# Recognition of AmmeMemoRadiSam system protein A by a minibinder

The binder covers a surface of AmmeMemoRadiSam system protein A, from Aliikangiella, that combines an exposed strand edge, hydrophobic side chains and several basic residues on neighboring helices and loops.

The target sequence, possibly one domain of the protein: MPFTKLTQKDKQIILQTARHAIQYGLTYSKAPILELNSYSETLQQIGACFVTLKETNQLRGCIGGLEAKQPLIQDVADHAFAAAFKDPRFPKVNPIEEPMIHISVSILMPAEAMTFSSEADCLNQLVPGEDGLVLRYNGFKATFLPTVWEQLPEPQSFINHLKKKAGLSESFWSDEIEISRYKTINID

The starting binder, 63 residues long: DDFDFFIFEFDGWTIVRFRDEDDDTVYIALRRDQQRRYRDRDGDILIFRVDRNGNFRVERIRR

The binder's first strand pairs with the target's backbone at K141 and T143. Its second and third strands face the target loop carrying P88 and R89, and its sixth runs past the target's K164 and K165.

All structures and binding outcomes here are computed, and none has been measured. Each trial makes one or more substitutions in the parent, the best design up to that point.

## Trial 1: N55D

Should N55D be made, recognition of the target is predicted to deteriorate. The binder's N55, on strand 6, rests against target K164. A carboxylate might seem a natural partner for lysine, but the variant has no reliably modelled pose, so the cause remains open.

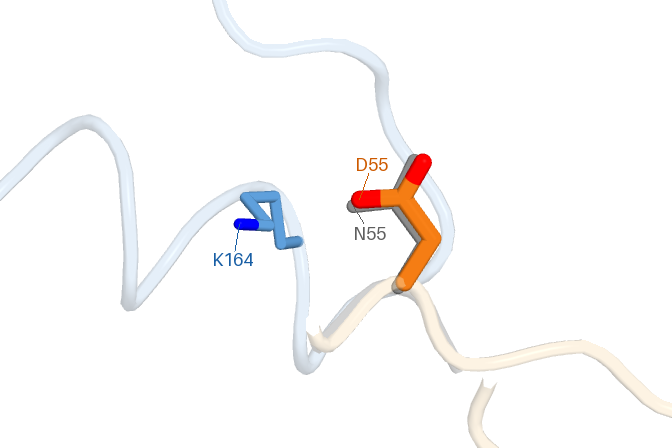
N55D beside target K164, with the old side chain in gray, the new one in orange and target residues in blue. The close-ups each come from a single predicted structure, whose polar contacts are dashed; the text counts only contacts that most of the models share.

## Trial 2: E9D

E9D modifies the first strand, and predicted affinity probably falls. The parent's E9 lies against target F144 and forms a salt bridge with K165. Aspartate keeps the charge but is one methylene shorter and may not reach, although the complex is too uncertain to show this.

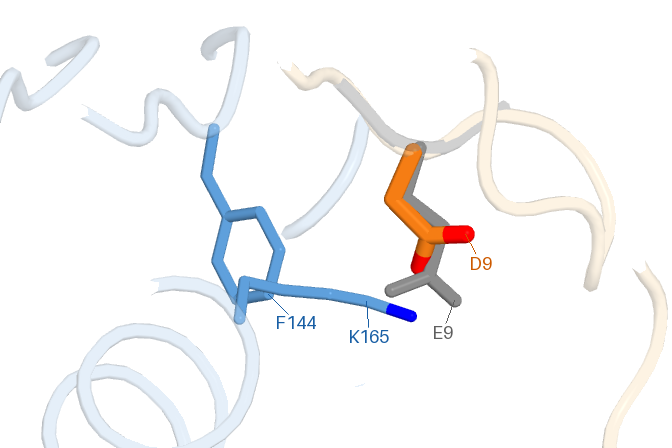
E9D with target F144 and K165.

## Trial 3: D11N/I28V/A29K

For D11N/I28V/A29K, the forecast is impairment. In the parent, loop residue D11 touches target L59, while on strand 3, I28 grazes target P88 and A29 sits against P88 and R89. Lysine could bring crowding and repulsion beside that arginine, but with three substitutions and no dependable pose, none can be singled out.

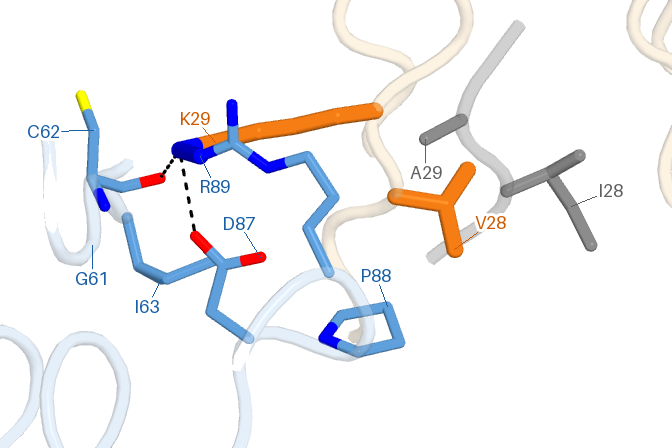
A29K and I28V near target I63, P88 and R89.

## Trial 4: I15L/R41A/I45V

With I15L/R41A/I45V, recognition is expected to continue essentially unaltered. Leucine on strand 2 meets target R89 as isoleucine does, suggesting that either aliphatic shape serves. Binder positions 41 and 45 have no lasting contact with the target before or after, and the binder's I7 loses its contact with target F140. The parent is retained.

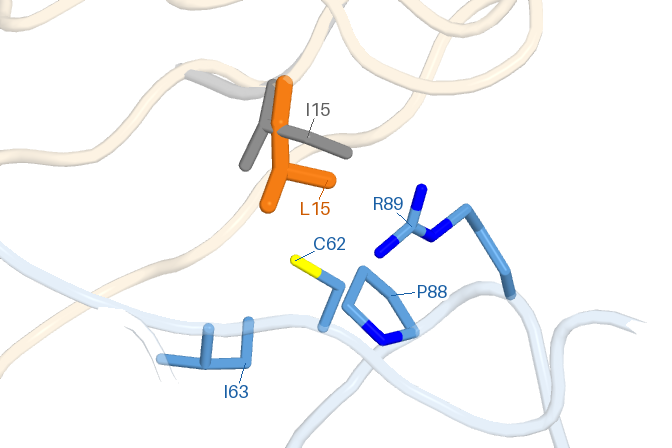
I15L near target P88 and R89.

## Trial 5: V58W

V58W alters strand 6, and computed affinity falls. The parent's V58 nestles against target F140. The much larger indole may not fit there, though no trustworthy pose emerges to confirm a clash.

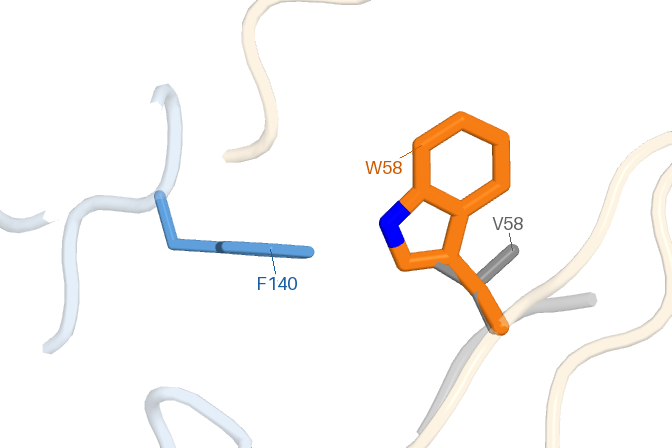
V58W beside target F140.

## Trial 6: F5L/F6Y

The prediction for F5L/F6Y is weaker binding. On strand 1, F5 contacts target F140 and hydrogen-bonds to the K141 backbone, while F6 lies among target F50, L66, K141 and T143. Removing one ring and adding a hydroxyl to the other could unsettle the strand pairing, but the variant cannot be placed with confidence.

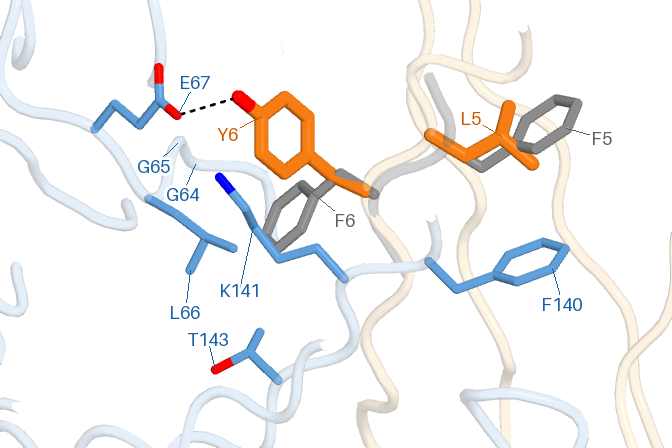
F6Y and F5L near target L66, F140, K141 and T143.

## Trial 7: F10Y/I15L/V50I

Should F10Y/I15L/V50I be introduced, predicted recognition stays about the same. Tyrosine keeps the contacts of the binder's F10 with target T52, L59 and C62, though the backbone hydrogen bond to R89 disappears. The binder's L15 still meets R89, and its position 50 still only brushes target K165, against which E9 no longer packs. These conservative substitutions are not carried forward.

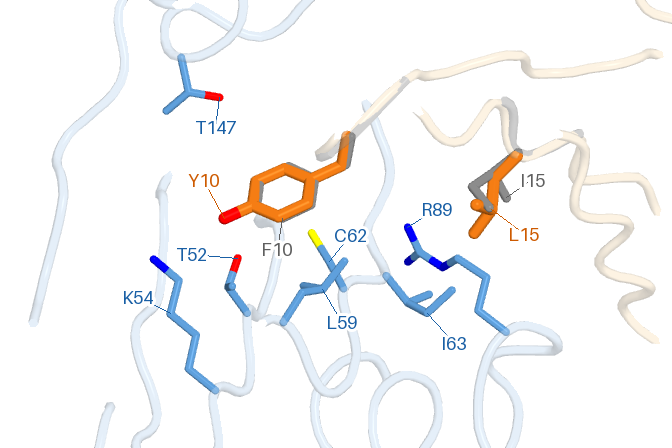
F10Y and I15L near target T52, L59, C62 and R89.

## Trial 8: E9K/F10L

E9K/F10L changes two adjacent residues on strand 1, and expected affinity drops. Lysine replaces the salt-bridge partner of target K165 with a like charge, and leucine removes the ring beside target T52, L59 and C62. Repulsion is a plausible cause, but the pose is uncertain and the two effects are not separated.

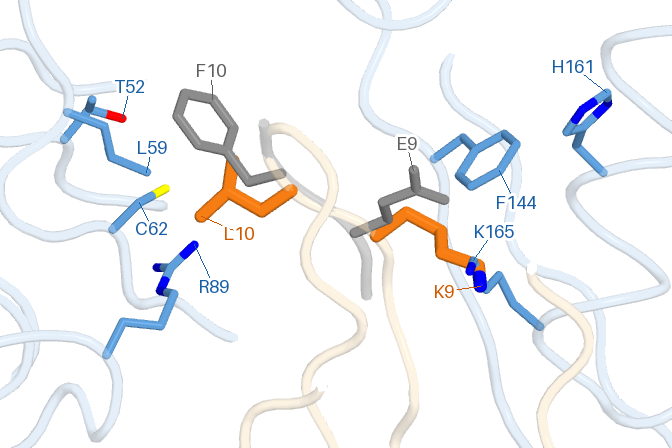
F10L and E9K, laid onto the parent's pose, near target L59, C62, F144 and K165.

## Trial 9: F10D

For F10D, the forecast is a large improvement. Aspartate gives up the ring's contacts with target T52 and L59, keeps C62 and the backbone hydrogen bond to R89, and adds packing and a salt bridge with that arginine. The binder's F6 also gains contact with target G65. Pairing with the guanidinium group appears to be worth more here than aromatic packing, which tyrosine preserves without evident gain. This variant becomes the parent.

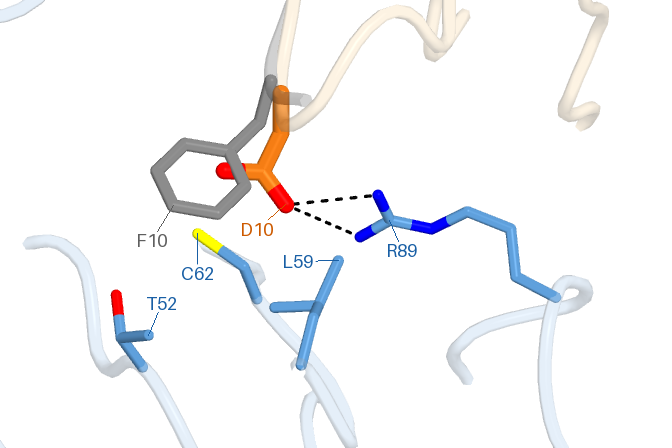
F10D with target T52, L59, C62 and R89.

## Trial 10: F8N/F56L

If F8N/F56L is made, recognition is predicted to deteriorate sharply. The binder's F8 covers target F50 and I63, whereas asparagine meets R89 instead. On strand 6, F56 touches target F140 and K165 and bonds to the K164 backbone, whereas leucine holds no stable contact.

The binder shifts, and its I7 loses the backbone bond to target K141. New contacts, including a salt bridge from binder D4 to target K69, evidently do not compensate. One or both rings probably help seat the binder.

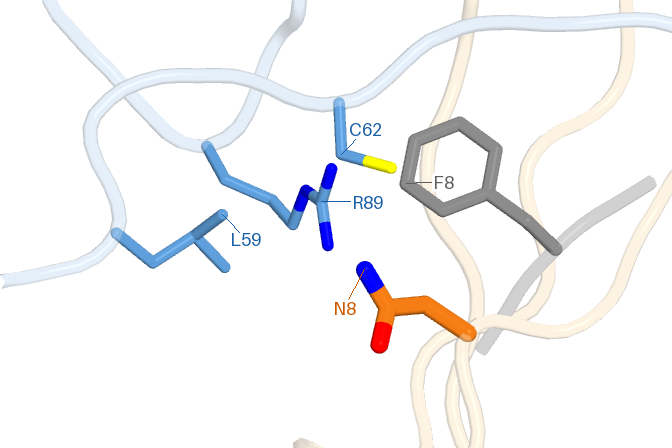
F8N near target L59, C62 and R89, with the parent laid onto the new pose.

## Trial 11: F6L/R17Q

Through F6L/R17Q the first two strands are modified, and predicted affinity rises. Leucine keeps target L66 and K141 but relinquishes F50, G65 and T143. Where the binder's R17 only skims the target, glutamine hydrogen-bonds to the backbone of target G64, a good match for a neutral amide.

Binder D4 also gains a salt bridge to target K141, F8 reaches T143, and G54 bonds to K165 through its backbone. Both substitutions enter the parent, with their separate contributions unresolved.

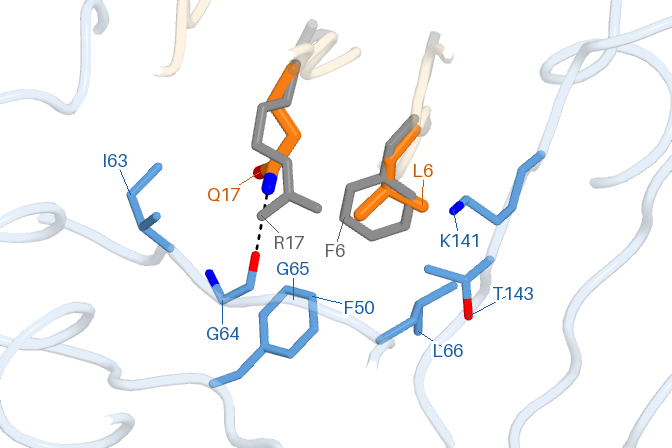
F6L and R17Q near target F50, G64, L66 and K141.

## Trial 12: N55D/V58A

The computed result of N55D/V58A is severe impairment. Binder positions 55 and 58 still touch target K164 and F140, respectively, but the bond from binder G54 to target K165 is lost. Aspartate forms no salt bridge, and alanine offers less hydrophobic surface. N55D is also unfavorable alone, so the cost of V58A is unclear.

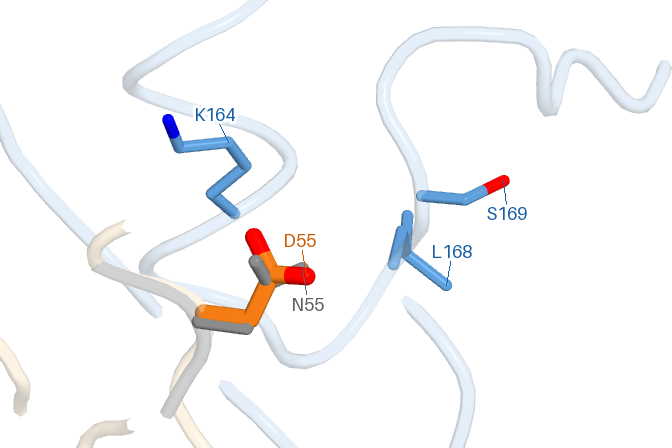
N55D near target K164, L168 and S169.

## Trial 13: W13V/T14Q/A29I

Should W13V/T14Q/A29I be made, modelled recognition deteriorates greatly. On strand 2, W13 lies against target R89 and T14 hydrogen-bonds to K165, while A29 adjoins target P88 and R89. The substitutions remove an indole suited to arginine, lengthen a polar side chain and add bulk beside the loop. Without a credible pose, any of them could be responsible.

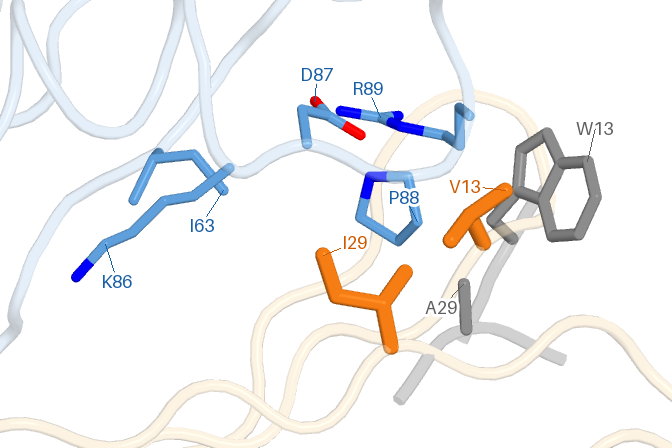
A29I and W13V near target K86, P88 and R89.

## Trial 14: F5Y

F5Y adds a single hydroxyl to strand 1, and predicted affinity falls steeply. Phenylalanine touches target F140 and bonds to the K141 backbone, but tyrosine keeps neither contact. Binder D4, L6 and I7 all lose interactions with K141, and binder R32 comes near the like charge of target K164. The hydroxyl seems to be poorly accommodated, loosening the paired strands.

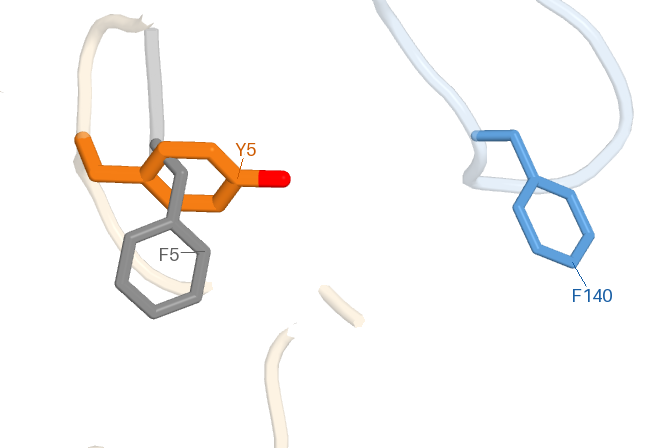
F5Y beside target F140.

## Trial 15: F8I/E9Q

For F8I/E9Q, the expectation is a large loss of affinity. Isoleucine removes the ring that lies on target F50 and T143, and glutamine removes the charge paired with target K165. Either loss could matter, and the unreliable pose cannot distinguish them.

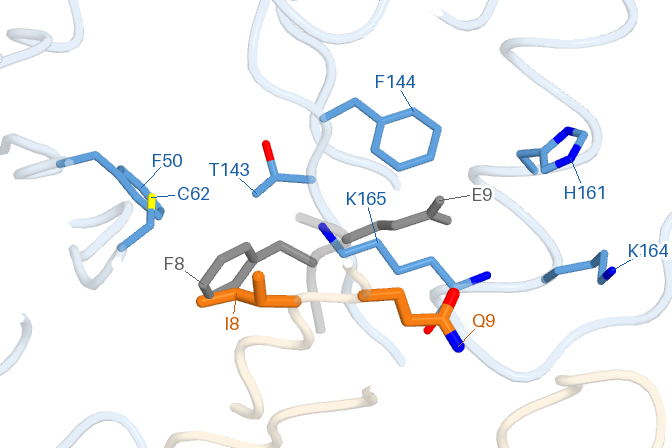
F8I and E9Q near target F50, T143, F144 and K165.

## Trial 16: D4E/L6F/D24E

With D4E/L6F/D24E, recognition is predicted to improve. Restoring the binder's F6 recovers target F50, G65 and T143, although F8 loses T143. In the N-terminal loop, D4 bridges to target K141 but also sits near the like charge of E67, whereas glutamate does neither and merely grazes target G139. Position 24, on strand 3, stays clear of the target.

Broader packing and reduced repulsion may both contribute. The result also suggests, without isolating it, that R17Q accounts for the gain in trial 11. All three substitutions are kept.

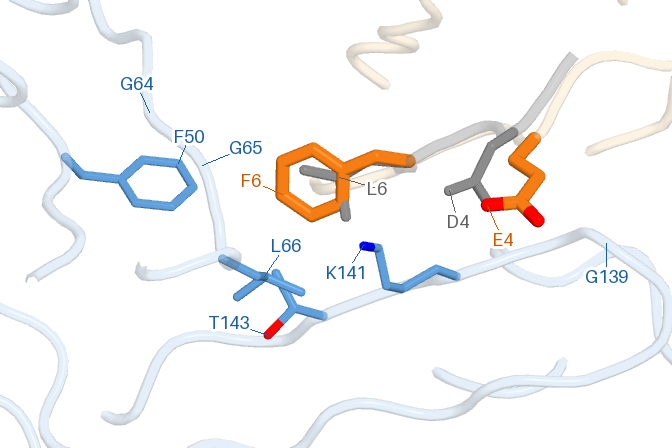
L6F and D4E near target F50, G65, G139, K141 and T143.

## Trial 17: F5Y

F5Y is applied to this new parent, and computed affinity again falls steeply. Here F5 touches target F140 and bonds to the backbones of G139 and K141, while tyrosine has no persistent contact. Binder I7 loses its bond to K141, and E9 and V58 lose packing with target K165 and F140, respectively. The same response in two backgrounds supports an intolerance of the hydroxyl.

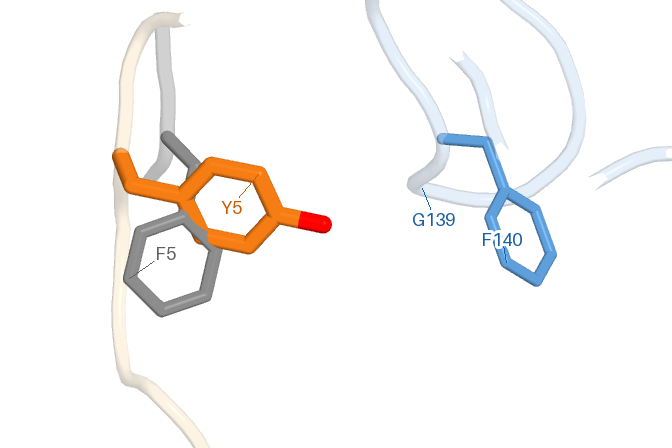
F5Y with target G139 and F140.

## What the target asks of a binder

The best design comes from trial 16 and carries D4E/F10D/R17Q/D24E. Its modelled interface is confident, and it is predicted to bind far better than the starting design.

Its sequence: DDFEFFIFEDDGWTIVQFRDEDDETVYIALRRDQQRRYRDRDGDILIFRVDRNGNFRVERIRR

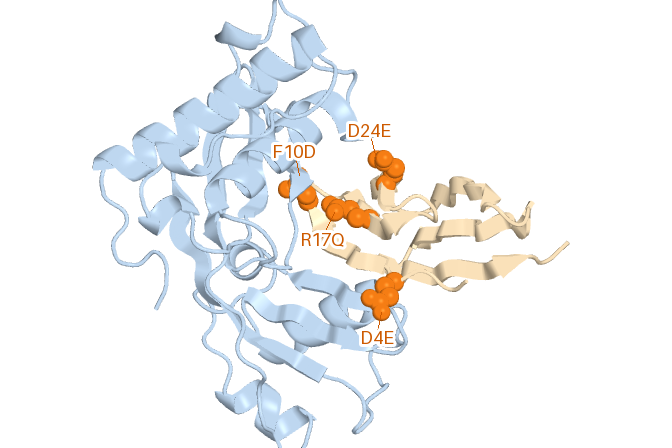
The final complex, with the target in pale blue, the binder in pale orange and side chains that differ from the start as orange spheres.

The predictions favor a first strand paired through binder F5 and I7 with the target's backbone at G139, K141 and T143. Phenylalanine is preferred at position 5, beside target F140. The rings at 6 and 8, over target F50, and at 56, beside K165, also appear worth keeping, though the evidence comes from combined substitutions and leucine is tolerated at 6.

Acidic residues are favored where they form salt bridges: aspartate at 10 for target R89, the clearest single gain, and probably glutamate at 9 for target K165. Glutamine at 17 suits the target's G64 backbone. Around target P88 and R89, the models support retaining W13, a small residue at 29 and isoleucine or leucine at 15. They likewise support T14 beside target K165 and valine at 58 against target F140.

The predictions disfavor tyrosine at 5, tryptophan at 58 and, more tentatively, shortening, neutralizing or reversing the acid at 9. They also disfavor aspartate at 55, where a neighboring lysine is not enough to make an acid useful.